Editing a minibinder against a flavin reductase like protein

The target is a flavin reductase like domain-containing protein from Bacillota, possibly just one domain of it.

Target sequence: MSRDVTYNELSAKALEILRKGAFLTTAGNNKINTMTIGWGNIGIAWQKPVFMVMVRPSRYTYELIEKSNEFTVSIPFKDMGRALGICGSKSGRELDKFAAAGLKTVAAKKISTPVIADCGLHYECKVIYKQEMIPEQLAAADQSACYPSGDYHTLYFGEIVASYIDY

Starting binder: GAAGRSPKEQYERISYYIERLDELLEQGDEEGASRAVAEFFEEFKDVADSEVLTIVRAVLYYMLEYAEDEELRRRIEEFLR

A model of the two together, with the target as the first chain:
């Protein structure tokens, strides 16, 4: 059972939960991966509702999102910290992560990338812009605090083509 | 601590603690579980890498339930603010 919401109807709740972690799911070349994220933006750009997510090129997710130009964000409405820990710390093996974390996927409504089953709030996104970070454009204090060893993120701005809750 | 470890090594340590906590909880070892939470917190409270920190925060929200010591719980909650 699901209920469609507008992109901003639950955005304050989504952003509050994001500080505890959410699932960024991507698919490509018949592979599915999910990873834990804690940063993001929800807003309006290019006259569209967008979700911005950040991915380091070293993560398996980067390879998949570059091919599919899609992603989903699943915001947990329940304590999923163990699953978030597993999905954030293990790399490269979609089947091992989902089984280890006790996660299942379900088909998305509008895109081919699935969402995390029984999670809470979902955003289905199509990438419309990306930007590799330019380190010199980040304030020096934030460079030091967030990137002491480099490895800067690529920003992906996804048009929100569906947003809904399930339980 | 986590100083001097690569992010890959730090992820491996996080996975180790999740698995260790799973085992202790399955055994009903509440004191051992609380010690594992304390050890995890002490190892990662000064982590510098921002993505490792994101994962550490998610895991600590989960681990709070198993922190039996009030001072430990208070320290973790302060870290998470």

None of these binders has been made or tested, so every structure and binding effect is a prediction.

1. The first step changes the binder's isoleucine 18 to glutamate and glutamate 19 to threonine. Predicted affinity is badly compromised. In the first helix, Ile18 rests against the target's Gly85 and Ile86, and Glu19 forms a salt bridge with its Lys90. The new glutamate hydrogen-bonds to the target's Ile86 backbone and Ser89, but that probably cannot repay burying a charge and losing the bridge. The starting design remains the incumbent.

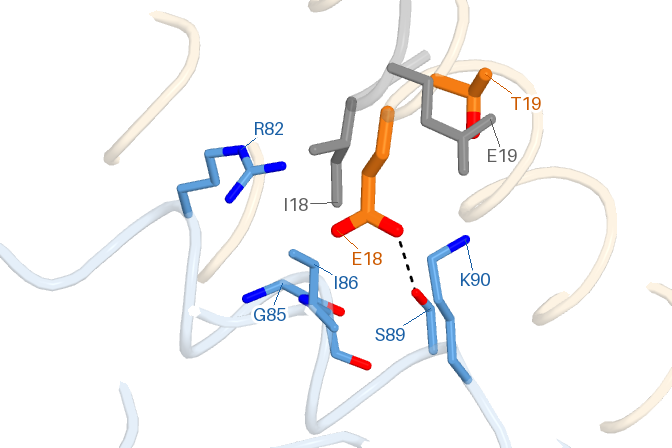
Isoleucine 18 to glutamate and glutamate 19 to threonine near the target's Gly85, Ile86 and Lys90, with old side chains gray, new ones orange and target residues blue. Only one of the repeated predictions is pictured each time, with dashes for its possible hydrogen bonds; the text counts only contacts that most of the models share.

2. Next come serine 15 to glutamate and aspartate 22 to asparagine. The short version: likely worse binding. Glu15 trades serine's hydrogen bond to the target's Ser89 for a salt bridge with its Lys90, but the binder's Glu19 loses that same partner. Neutral Asn22 gives up the bridge to the target's Arg82, so charge pairing seems poorer overall.

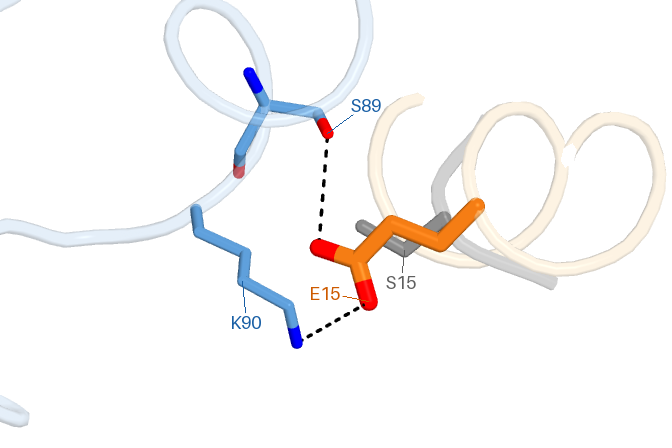
Serine 15 to glutamate beside the target's Ser89 and Lys90.

3. In the third helix, isoleucine 55 goes to glutamine and arginine 57 to tyrosine. By the model's reckoning, this variant binds more weakly than the incumbent. Tyr57 replaces a like-charge encounter with the target's Arg19 by a hydrogen bond, which looks helpful. Gln55, however, keeps only the target's Thr36 and Gly88, losing Gly85, and its polar amide may suit that snug spot poorly.

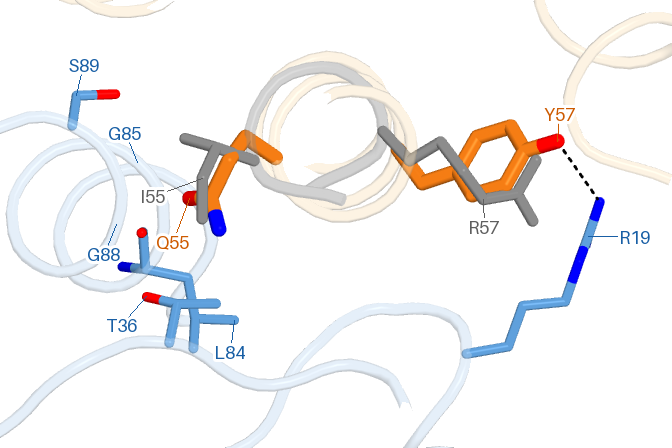
Isoleucine 55 to glutamine and arginine 57 to tyrosine with the target's Arg19, Thr36, Gly85 and Gly88.

4. With glutamate 51 to isoleucine and alanine 58 to arginine, the binder is predicted to lose much of its affinity. The model cannot place it reliably, so only the old contacts offer clues. Glu51 engages the target's Arg56, Arg59 and His153, while Ala58 nestles against its Leu84. Losing the acid, crowding the alanine's site, or both could be responsible.

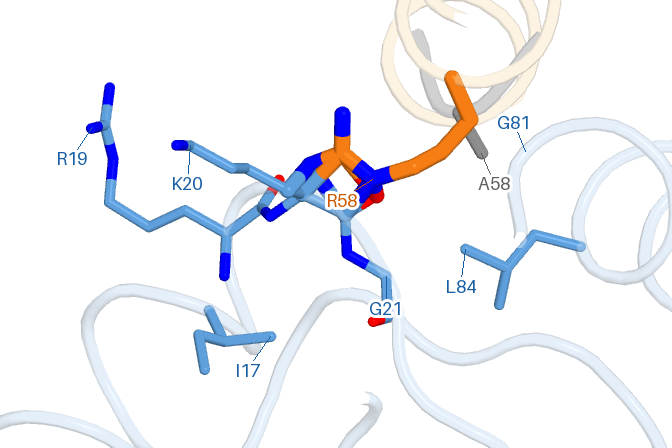
Alanine 58 to arginine near the target's Lys20, Gly81 and Leu84.

5. This step takes threonine 54 to alanine and arginine 81 to lysine. Computed affinity drops sharply. Thr54 only grazes the target around Gly38, as does its replacement. Lys81, at the binder's tail, loses a backbone hydrogen bond to the target's Arg19, and the binder's Glu51 and Ile55 each shed some packing. These modest shifts do not fully explain the drop.

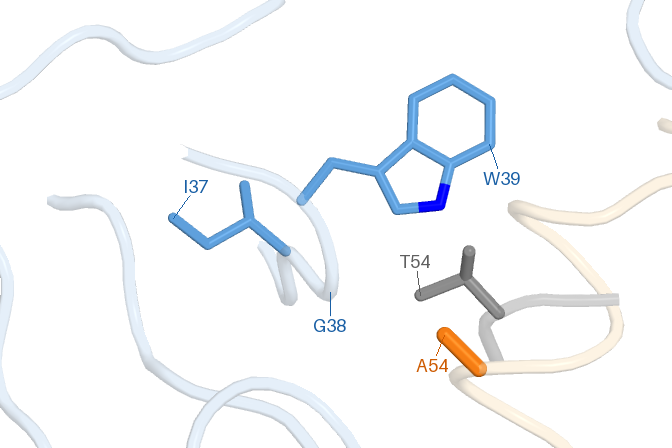
Threonine 54 to alanine beside the target's Ile37, Gly38 and Trp39.

6. The edits are isoleucine 18 to alanine and leucine 80 to isoleucine. There is reason to expect much weaker binding. Alanine is too short to reach the target's Gly85 and Ile86, whereas position 80 merely brushes its Arg19 either way. The vacated hydrophobic contact is the likelier cause, though the fourth-helix edit could affect the binder's own fold.

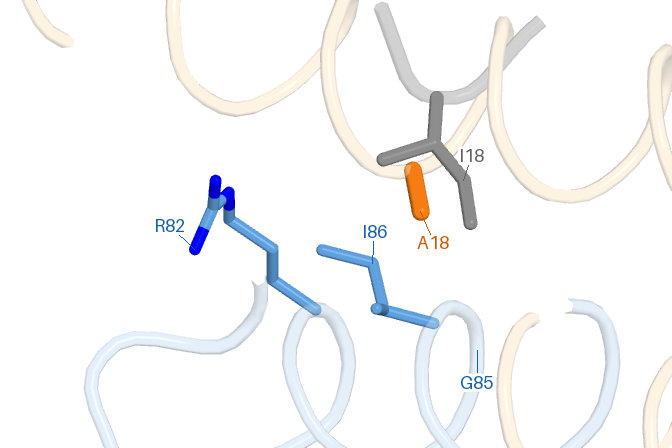
Isoleucine 18 to alanine near the target's Arg82, Gly85 and Ile86.

7. Now serine 15 becomes aspartate and alanine 58 becomes glycine. Predicted affinity is compromised. Asp15 keeps the hydrogen bond to the target's Ser89 and adds a salt bridge with its Lys90. Gly58 loses the target's Leu84, however, and the binder's Glu51 packs less well. Glycine also tends to destabilize helices, which may add to the cost.

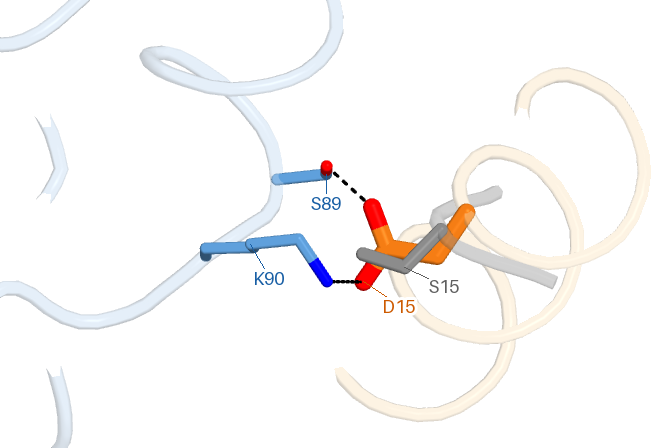
Serine 15 to aspartate beside the target's Ser89 and Lys90.

8. For glutamate 51 to serine with isoleucine 55 to tyrosine, the short version is likely far worse binding. Ser51 hydrogen-bonds to the target's Arg56 but loses Arg59 and His153, and the binder's Asp49 loses its bridge to that same Arg56. Tyr55 reaches the target's Arg59 while leaving Gly85. Neutral hydrogen bonds seem poor substitutes for charge pairs here.

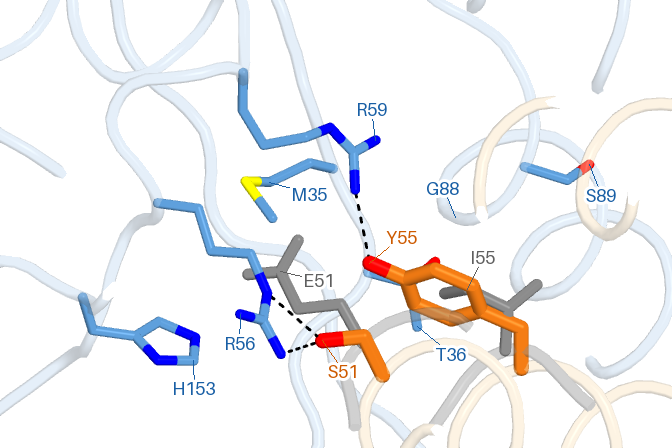
Glutamate 51 to serine and isoleucine 55 to tyrosine with the target's Thr36, Arg56, Arg59 and His153.

9. Isoleucine 18 to glutamate returns, alongside glutamate 51 to alanine. The model rates this variant far below the incumbent and finds no dependable binding arrangement. Plausibly, removing both the hydrophobic contact with the target's Ile86 and the acid facing its arginines leaves two helices poorly anchored.

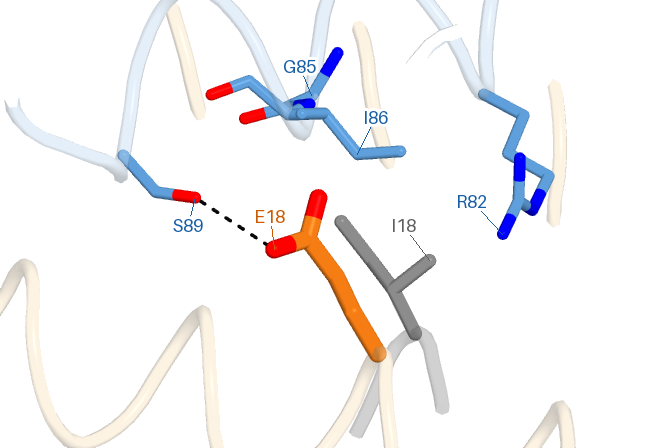
Isoleucine 18 to glutamate near the target's Gly85, Ile86 and Ser89.

10. With glutamate 51 to phenylalanine and arginine 81 to histidine, the binder loses affinity in the prediction. His81 preserves the backbone hydrogen bond to the target's Arg19. Phe51 lies against the target's Thr36 and Arg59, but its ring can replace neither the salt bridge nor the hydrogen bond to His153, making it the likelier liability.

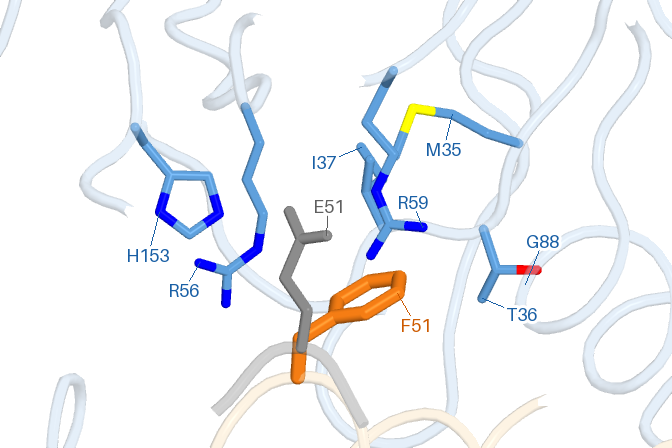
Glutamate 51 to phenylalanine among the target's Thr36, Arg56, Arg59 and His153.

11. This step pairs isoleucine 18 to leucine with glutamate 51 to phenylalanine. Modelled affinity falls steeply. Leu18 still covers the target's Gly85 and Ile86, while Phe51 now meets only its Thr36. The larger loss than in step 10 hints that isoleucine's exact shape matters, though the two variants also differ at position 81.

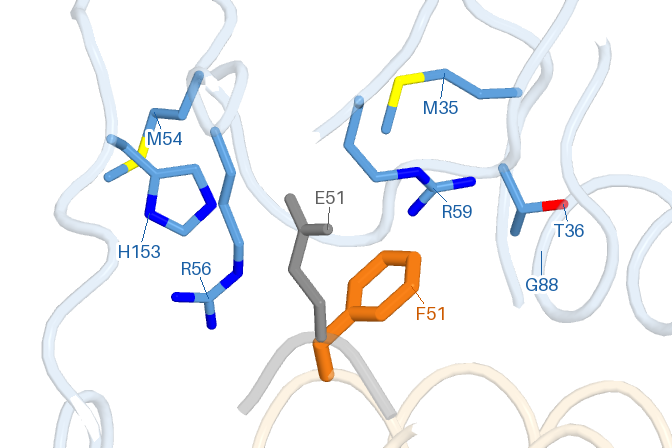
Glutamate 51 to phenylalanine with the target's Thr36, Arg56 and Arg59.

12. Next are arginine 5 to leucine and tyrosine 62 to tryptophan. There is reason to expect stronger binding. Position 5, in a loop, has no lasting target contact either way. Trp62 sits on the target's Gly81 and Arg82, as tyrosine does, and its broader ring may cover them better. The binder's Thr54 gains packing while Asp49 and Ser50 lose contacts, so the cause is uncertain. Both edits enter the incumbent.

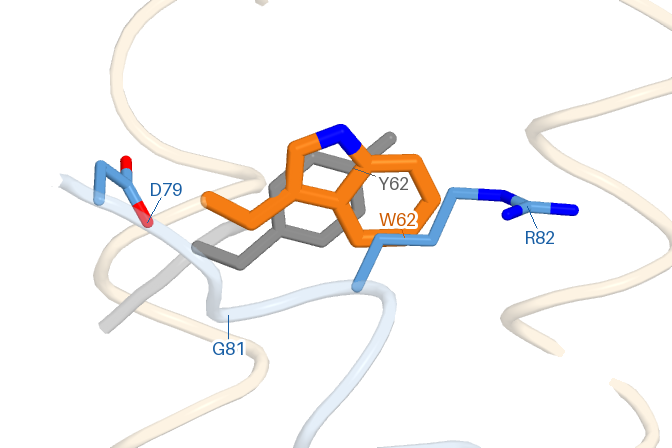
Tyrosine 62 to tryptophan beside the target's Asp79, Gly81 and Arg82.

13. The edits are glutamate 51 to lysine and arginine 81 to tyrosine. Predicted affinity is severely compromised. In the incumbent, Glu51 pairs with the target's Arg56 and hydrogen-bonds to its His153. Lysine finds the target's Asp151 but brings positive charge up against Arg56, probably a poor exchange. Tyr81 loses what little contact arginine has with the target.

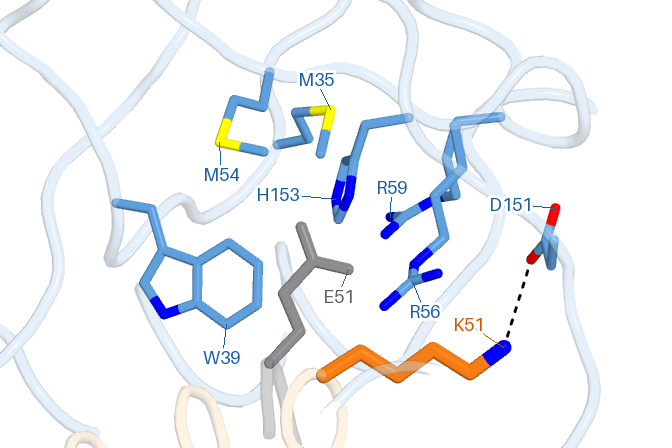
Glutamate 51 to lysine near the target's Arg56, Asp151 and His153.

14. For isoleucine 55 to leucine with alanine 58 to glutamine, the forecast is worse binding. Leu55 leaves the target's Thr36 and Gly85 to lie on Gly88 and Ser89. Gln58 exchanges the target's Leu84 for Lys20, Gly21 and a hydrogen bond to the Ile37 backbone. These new contacts apparently fail to make up for the original close fit.

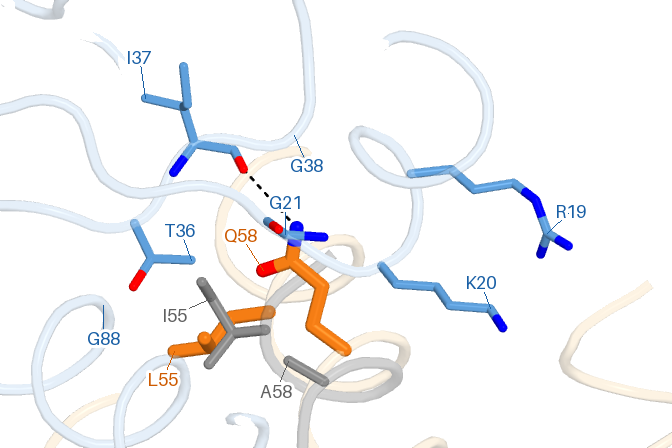
Isoleucine 55 to leucine and alanine 58 to glutamine with the target's Lys20, Thr36, Ile37 and Gly88.

15. Alanine 58 goes to valine and arginine 81 to glutamine. By the model's reckoning, this is a weaker binder than the incumbent. Val58 keeps the target's Leu84 and adds Thr36, while position 81 stays marginal. The contacts offer little explanation, although valine is less comfortable in a helix than alanine.

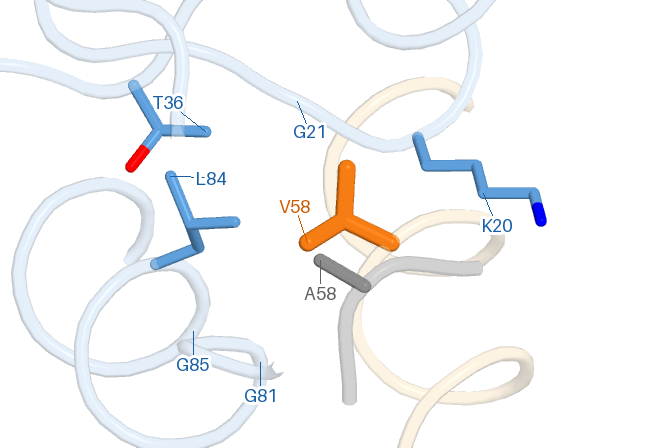
Alanine 58 to valine beside the target's Thr36 and Leu84.

16. With tyrosine 11 to tryptophan and serine 50 to valine, the binder is expected to lose affinity. Trp11 rests on the target's Ser89 just as tyrosine does, and Val50 packs more fully against its Trp39 and Cys146. The binder's Thr54 slips off the target's Gly38, but no clear cause emerges.

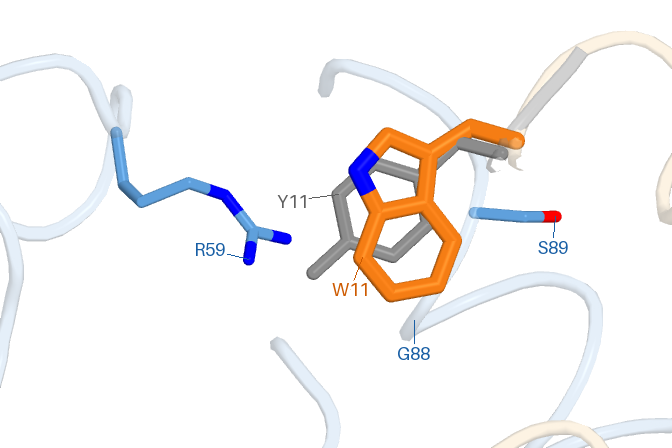
Tyrosine 11 to tryptophan near the target's Arg59, Gly88 and Ser89.

17. This step takes serine 15 to leucine and isoleucine 55 to valine. Computed affinity increases. Leu15 gives up a hydrogen bond to spread across the target's Ile86, Ser89 and Lys90, while smaller Val55 releases Thr36 but keeps Gly85 and Gly88. The binder's Asp49 regains its bridge to the target's Arg56, and Glu19 loses its own to Lys90. Wider hydrophobic coverage may explain the gain, though neither edit is isolated. Both join the incumbent.

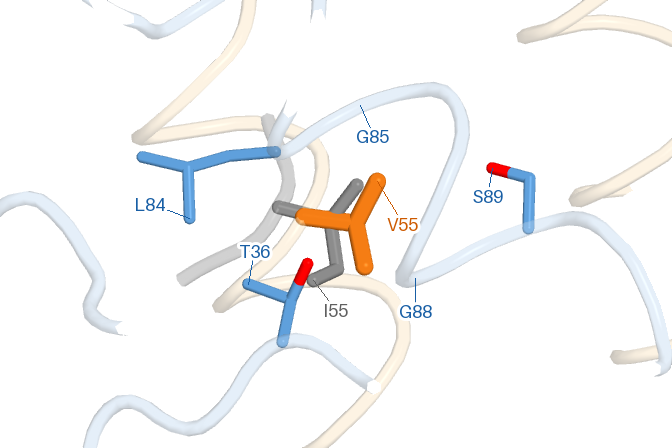
Isoleucine 55 to valine with the target's Thr36, Gly85 and Gly88.

18. Now tyrosine 11 becomes glutamine and isoleucine 18 becomes tyrosine. There is reason to expect far weaker binding. Gln11 trades a hydrogen bond with the target's Arg59 for one to its Gly88 backbone. Tyr18 swaps the target's Gly85 for Arg82, and the binder's Leu15 loses contact with the target's Ile86, suggesting that the ring crowds this patch.

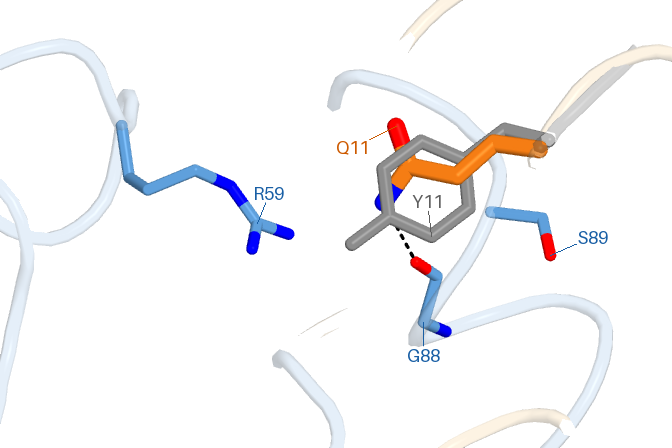
Tyrosine 11 to glutamine beside the target's Arg59, Gly88 and Ser89.

The best design comes from step 17 and carries Leu5, Leu15, Val55 and Trp62. It is predicted to bind far better than the start, with a confidently modelled interface.

Final binder: GAAGLSPKEQYERILYYIERLDELLEQGDEEGASRAVAEFFEEFKDVADSEVLTVVRAVLYWMLEYAEDEELRRRIEEFLR

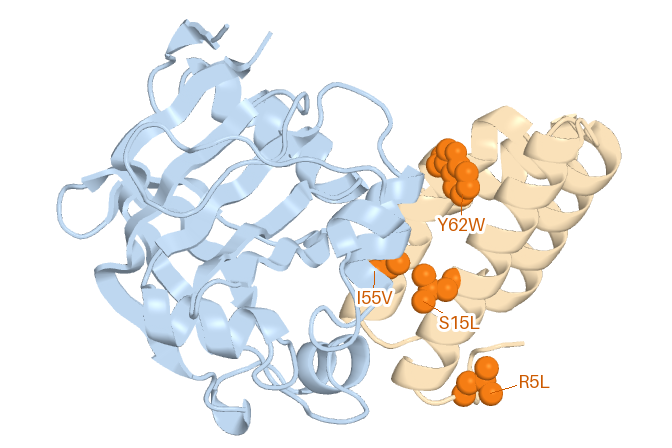
The final complex, with the target pale blue, the binder pale orange and the side chains that differ from the start as orange spheres.

Since every edit comes paired, lessons about single positions are inferences. The predictions favor close nonpolar packing along the target's stretch from Gly81 to Lys90, where glycines leave the backbone exposed. The binder supplies isoleucine at 18, leucine at 15, compact valine at 55, alanine at 58 and a broad aromatic ring at 62. Its Tyr11 and Tyr61 add packing on the target's Ser89 and Lys20, respectively.

Around that patch, the predictions favor acids facing the target's arginines: Glu51 for Arg56 and Arg59, Asp49 for Arg56, and Asp22 for Arg82. They argue against removing or reversing the charge at 51, replacing Ile18 even with leucine, putting long or polar side chains at 55, resizing Ala58, or giving up a close fit for an extra hydrogen bond.